Side-chain swaps in a nanobody designed against UPF0237 protein JOZ94_30920

The target was the UPF0237 protein JOZ94_30920 from Hyphomicrobiales.

Target sequence: MKSPRSPRPTRNTDPGPQPAAHPAPLSGRAIVTIIGSDRVGIIAGIANVIAEANVNILDISQSVIREFFTMIMMVDLSAASISFEALADNLARKGTNLGVKVEIQREEIFKAMHRI

Starting nanobody, numbered sequentially along the chain: QVQLQESGGGLVQAGGSLRLSCAASGNTSSINAMGWYRQAPGKERELVASILYEPIKKYADSVKGRFTISRDNAKNTVYLQMNSLKPEDTAVYYCAANTRENWRISFEGGSEFDYWGQGTQVTVSS

Computed backbone of the complex, before any changes:
Amino acid sequence: MKSPRSPRPTRNTDPGPQPAAHPAPLSGRAIVTIIGSDRVGIIAGIANVIAEANVNILDISQSVIREFFTMIMMVDLSAASISFEALADNLARKGTNLGVKVEIQREEIFKAMHRI
Amino acid sequence: QVQLQESGGGLVQAGGSLRLSCAASGNTSSINAMGWYRQAPGKERELVASILYEPIKKYADSVKGRFTISRDNAKNTVYLQMNSLKPEDTAVYYCAANTRENWRISFEGGSEFDYWGQGTQVTVSS
């Protein structure tokens, strides 16, 4: 059976918490990269760090090559409850505890880094 | 290759609760994510909730705090616990599944669900 079109107007990122005097920087989207061996608990652990930071996951892509997996997540930082730097630190620490490399980069910085 | 069968719909008073179930059969080992959509008369189908892994769940704003999605992998079944029901929740509820081998799941817009159930009616009377 054909899939019906998803109702797009019910996005839950509108109207986000937006305190007028909040000192934390607005950030748009970021890319989370995970590279490791095929361990089921790794993805759940990383997703928990993201969820605790009140960060929405927009997209997840997974690929497996031999015994390695790669996962790329696009996340929305607009409602984040902690700074980008704190989130990056939490992700890196969780990655170390799980024996995998986890990185996060702001989308704009990621694009700038890969331009030659 | 995957069939989805919803159950648990029905008529309930406002403020009441219902639990929807969706049993998957066929090539169930290929299922990555499952979700619930609903469609009220004259409206477009909308995402209600989806689940990939704990804690990767997403809810529509209109149901957050009232509905809970859960998954029992041993039974190949996804559930939607619906509490504090309102007349606005009246709709046909559809179960959906994603089965791609190398997969991408979007929670913002386009659906990556490739199998759908036939739907179960939920009617909330005031």
């Amino acid at each position: 059976m054909k899939s019906p079109r998803s109702p797009r107007p019910t996005r839950n990122t509108d109207p986000g918490p937006q305190p007028a005097a909040h000192p934390a920087p607005l950030s748009g989207r970021a890319i989370v990269t995970i590279i490791g061996s095929d361990r089921v608990g790794i993805i759940a652990g990383i997703a928990n760090v993201i969820a605790e930071a009140n960060v929405n996951i927009l997209d997840i892509s997974q690929s497996v090559i031999r015994e390695f997996f790669t996962m790329i997540m696009m996340v929305d930082l607009s409602a984040a409850s902690i700074s980008f730097e704190a989130l990056a630190d939490n992700l890196a620490r969780k990655g170390t505890n799980l024996g995998v490399k986890v990185e996060i980069q702001r989308e704009e910085i990621f694009k700038a880094m890969h331009r030659i | 290759q995957v069939q989805l069968q919803e159950s648990g719909g029905g008529l309930v008073q406002a403020g009441g609760s219902l639990r929807l179930s969706c049993a998957a059969s066929g090539n169930t080992s290929s299922i990555n994510a499952m979700g619930w959509y609903r469609q009220a008369p004259g409206k477009e189908r909308e995402l209600v909730a989806s689940i990939l892994y704990e804690p990767i769940k997403k809810y529509a704003d209109s149901v957050k705090g009232r509905f809970t999605i859960s998954r029992d992998n041993a039974k190949n079944t996804v559930y939607l616990q619906m509490n504090s029901l309102k007349p606005e929740d009246t709709a046909v509820y559809y179960c959906a599944a994603n089965t791609r081998e190398n997969w991408r799941i979007s929670f913002e817009g386009g659906s990556e669900f490739d199998y759908w159930g036939q739907g179960t009616q939920v009617t909330v009377s005031s």

All structures were predicted, and every binding outcome was inferred from them rather than measured.

The first round made the swap I105W in the nanobody's CDR3, and predicted binding improved. The starting design could not be placed reliably, whereas W105 lay against I60, in a target strand, and formed a backbone-to-backbone hydrogen bond with it. The broad indole ring probably helped anchor the loop. This design became the reference, the best so far, on which subsequent swaps were built and judged.

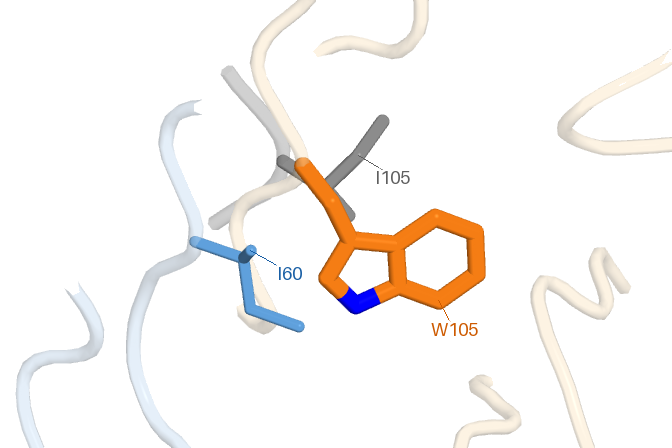
I105W beside target I60, with the old side chain gray, the new one orange and the target blue. Throughout, dashed lines are the polar contacts of just the one model drawn; only those that persist from model to model count as bonds in the text.

Round two, W103I+W105F in CDR3, greatly reduced predicted binding. W103 had contacted target I60, Q62 and M71 and paired its backbone with that of Q62. With both tryptophans replaced by smaller residues, no dependable pose remained, although this round could not apportion the loss.

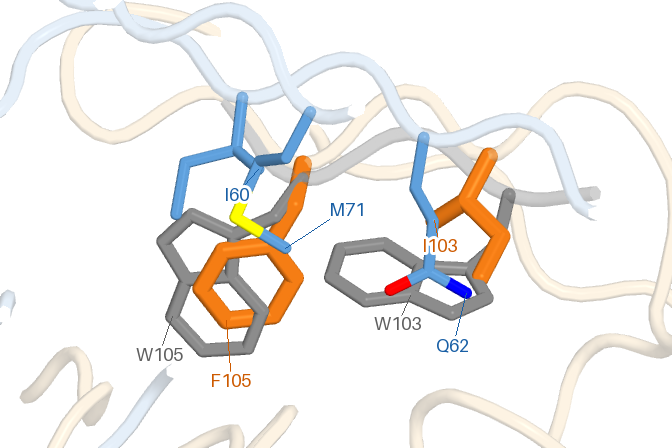
W103I+W105F with target I60, Q62 and M71.

In round three, P55Q+Y59M in CDR2 was superior by the score and became the reference. P55 had rested on target A47 and A51; in the shifted pose, Q55 met the helix residue A44. Position 59 made no consistent target contact before or after. Removing proline may have relaxed the loop, but neither swap was tested alone.

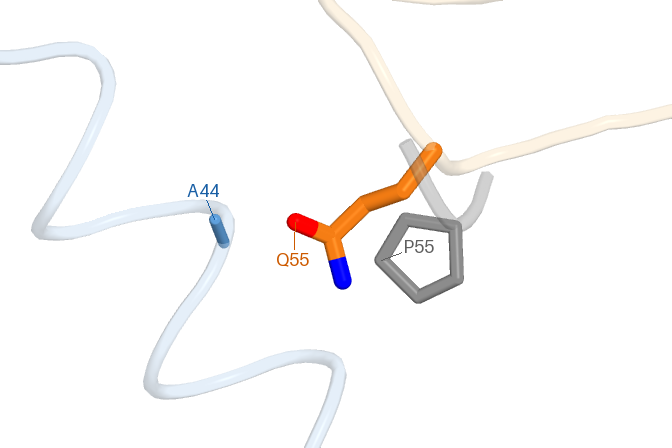
P55Q near target A44, with the old binder overlaid on the new pose.

Predicted binding was reduced by S106N, in CDR3, in round four. Serine had hydrogen-bonded to target D59, while asparagine only grazed L58 and D59. The pose moved, and binder R104 lost its packing on target S61. The short hydroxyl side chain seemed to fit better beside the aspartate.

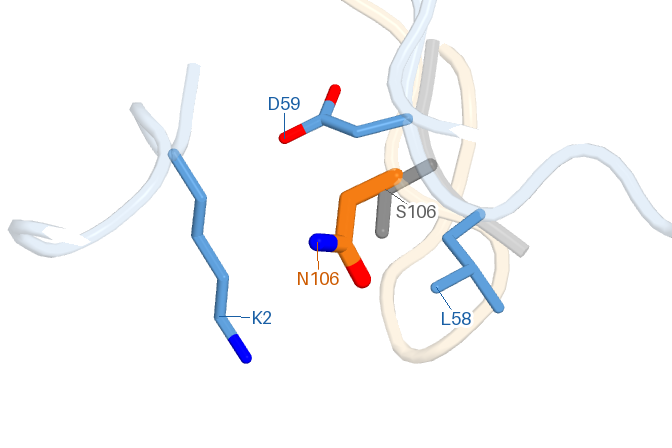
S106N with target K2, L58 and D59.

Round five tested Y53N in CDR2, which was inferior by the score. Tyrosine had packed against target I43 and hydrogen-bonded to Q62, but asparagine merely brushed the helix at I43, A44 and A47. As the pose shifted, binder W103 traded target M71 for I43, and binder Q55 and R104 lost their packing. A small amide was probably a poor cover for this nonpolar patch.

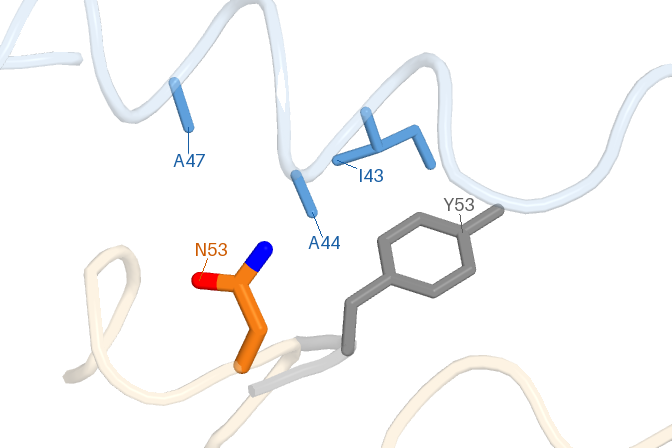
Y53N near target I43, A44 and A47, with the old binder overlaid on the new pose.

Q55P+W103F, in round six, reduced predicted binding. The pose changed, and the restored proline met target A47 and N48 in place of A44. F103 kept the backbone bond and packing with target Q62 but lost I60 and M71. The smaller ring may have been responsible, though reversing an earlier swap could also have contributed.

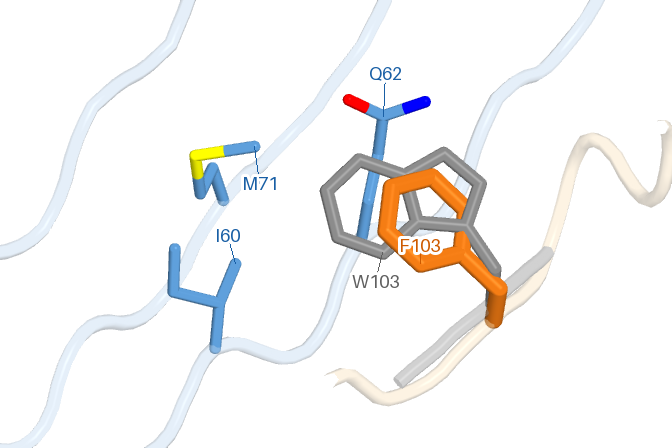
W103F with target I60, Q62 and M71.

Round seven introduced I56V in CDR2 and gave a design inferior by the score. Isoleucine had bridged target A47 in the helix and I60 in the strand; valine, in an altered pose, rested on I57 instead. Being one carbon smaller, it apparently could not span the same gap.

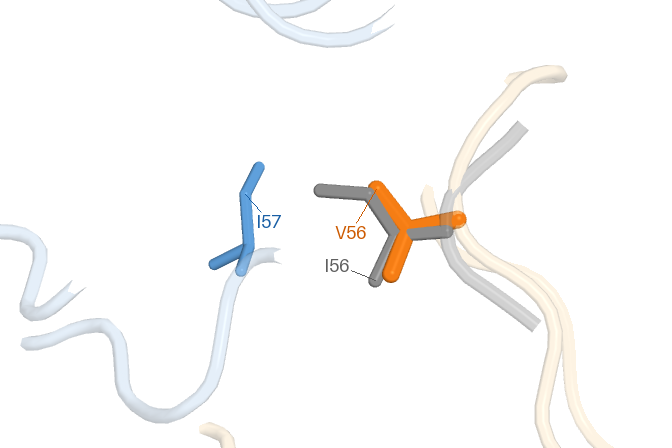
I56V near target I57, with the old binder overlaid on the new pose.

In round eight, W103I alone sharply reduced predicted binding. The nanobody no longer had a credible placement, as in round two. Isoleucine is also hydrophobic, so the tryptophan's value probably lay in its large, flat surface reaching across target I60, Q62 and M71.

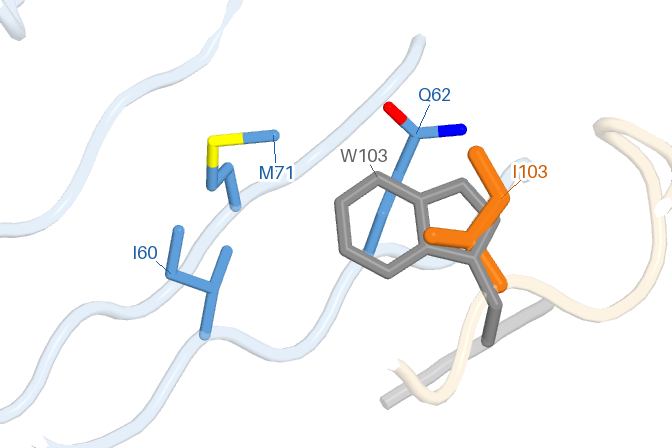
W103I overlaid on the earlier pose, with target I60, Q62 and M71.

The CDR3 pair E101I+N102L, in round nine, was far inferior by the score. E101 had made a backbone hydrogen bond to target Q62 and leaned on V64, while N102 had bonded to the V64 backbone. The variant had no reliable pose. Leucine's side chain cannot form hydrogen bonds, which may explain part of this joint loss.

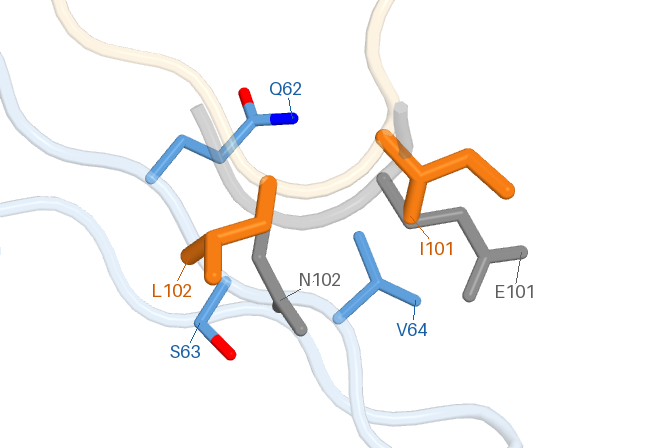
E101I+N102L with target Q62, S63 and V64.

With W105Y in round ten, predicted binding was reduced. In the reference, W105 touched both target I57 and I60. Tyrosine preserved the backbone bond and packing at I60, but lost I57 as the pose moved, suggesting that one ring was too small to cover both.

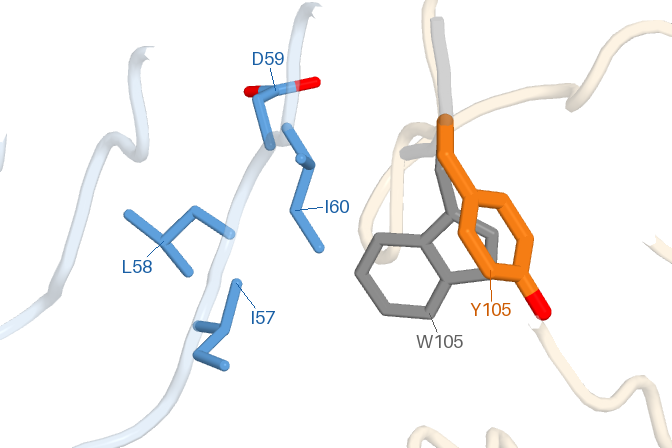
W105Y with target I57, L58, D59 and I60.

Round eleven, N102S, was inferior by the score. The hydrogen bond to the target V64 backbone disappeared, the pose shifted, and serine only skimmed Q62, S63 and V64. Polarity alone seemed insufficient without the reach and geometry of the amide.

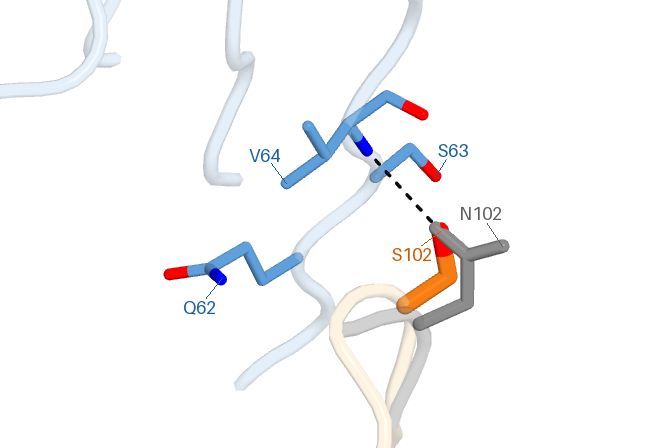
N102S near target Q62, S63 and V64, with the old binder overlaid on the new pose.

In round twelve, F107L in CDR3 improved predicted binding and entered the reference. Like phenylalanine, leucine packed against target L58 and paired with its backbone, while binder S106 lost its hydrogen bond to target D59. These contacts did not explain the gain.

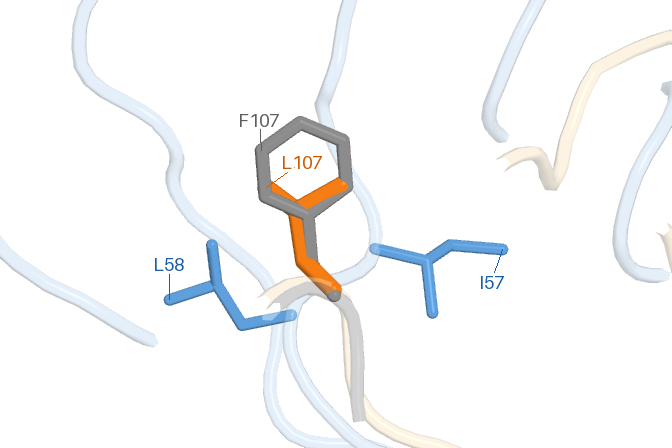
F107L with target I57 and L58.

Round thirteen combined Y53F+S106Y, and predicted binding was greatly reduced. Y53 had by now packed on target I43 and A44, of which F53 retained only I43. Y106 pressed against target D59, where serine had made only glancing contact. Losing the hydroxyl at 53 or placing a bulky ring beside the aspartate could have been costly, but the modest contact changes left the size of the drop unexplained.

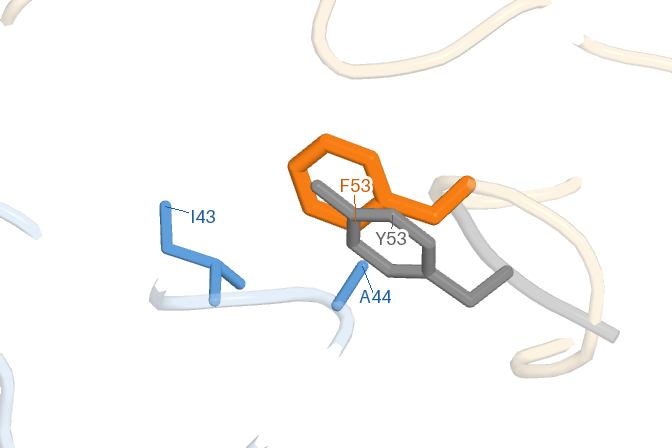
Y53F near target I43 and A44, with the old binder overlaid on the new pose.

Y53L+W105M, in round fourteen, proved far inferior by the score. The two rings had covered target I43 and A44 on the helix and I57 and I60 on the strand, and without them no trustworthy pose emerged. Nonaromatic replacements probably offered too little surface at one or both sites.

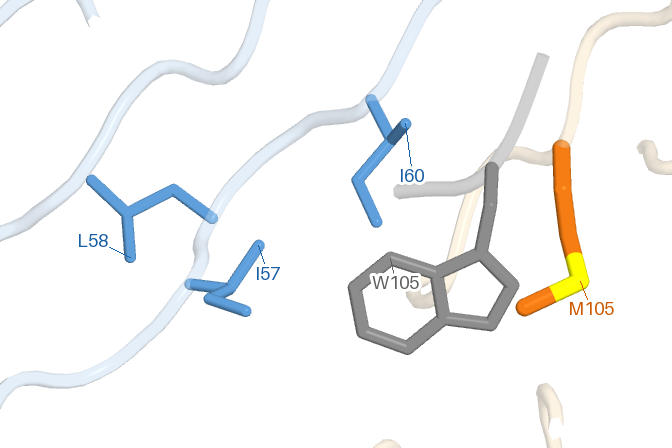
W105M overlaid on the earlier pose, with target I57, L58 and I60.

Round fifteen brought L52I+E101R, in CDR2 and CDR3, which improved predicted binding and became the reference. Position 52 scarcely reached target I60 with either residue. R101 kept the glutamate's contacts with target Q62 and V64 and added a salt bridge to the loop residue D38. Elsewhere, binder Q55 gained packing on target A47 and N48, and binder S106 regained its bond to D59. Charge complementarity was a plausible cause, although the two swaps were not separated.

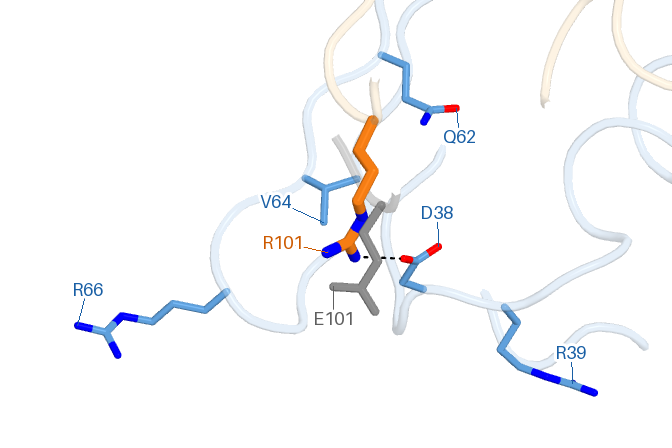
E101R with target D38, R39, Q62, V64 and R66.

This design, carrying L52I+P55Q+Y59M+E101R+I105W+F107L, was the best overall. It was far superior to the start by the score, and its interface was predicted with moderate confidence.

Final nanobody: QVQLQESGGGLVQAGGSLRLSCAASGNTSSINAMGWYRQAPGKERELVASIIYEQIKKMADSVKGRFTISRDNAKNTVYLQMNSLKPEDTAVYYCAANTRRNWRWSLEGGSEFDYWGQGTQVTVSS

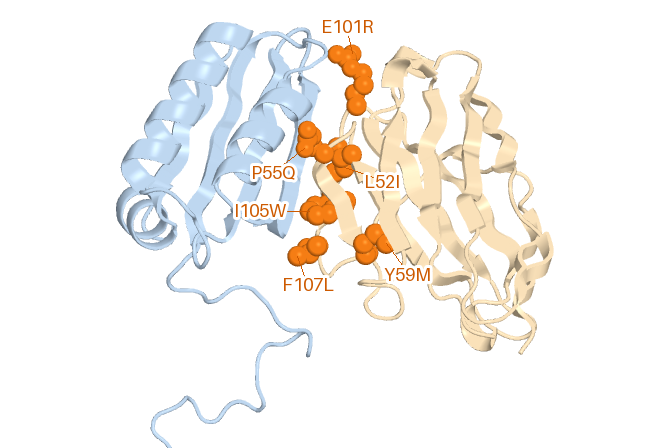
The final complex, with the target pale blue, the binder pale orange and side chains differing from the start as orange spheres.

Overall, the predictions favored a CDR3 running along the target strand, with binder positions 103, 105 and 107 paired to the backbones of target Q62, I60 and L58. They preferred tryptophan at 103 and 105 for broad packing, leucine over phenylalanine at 107, asparagine at 102 to reach the target V64 backbone, and serine at 106 beside target D59. In CDR2 they favored tyrosine at 53 against the helix and isoleucine at 56 between helix and strand. Arginine at 101, facing target D38, and glutamine at 55 were supported only as parts of paired swaps. The changes to avoid, by these predictions, were smaller side chains at 53, 56, 102, 103 or 105, a larger one at 106, and a hydrophobic pair at 101 and 102.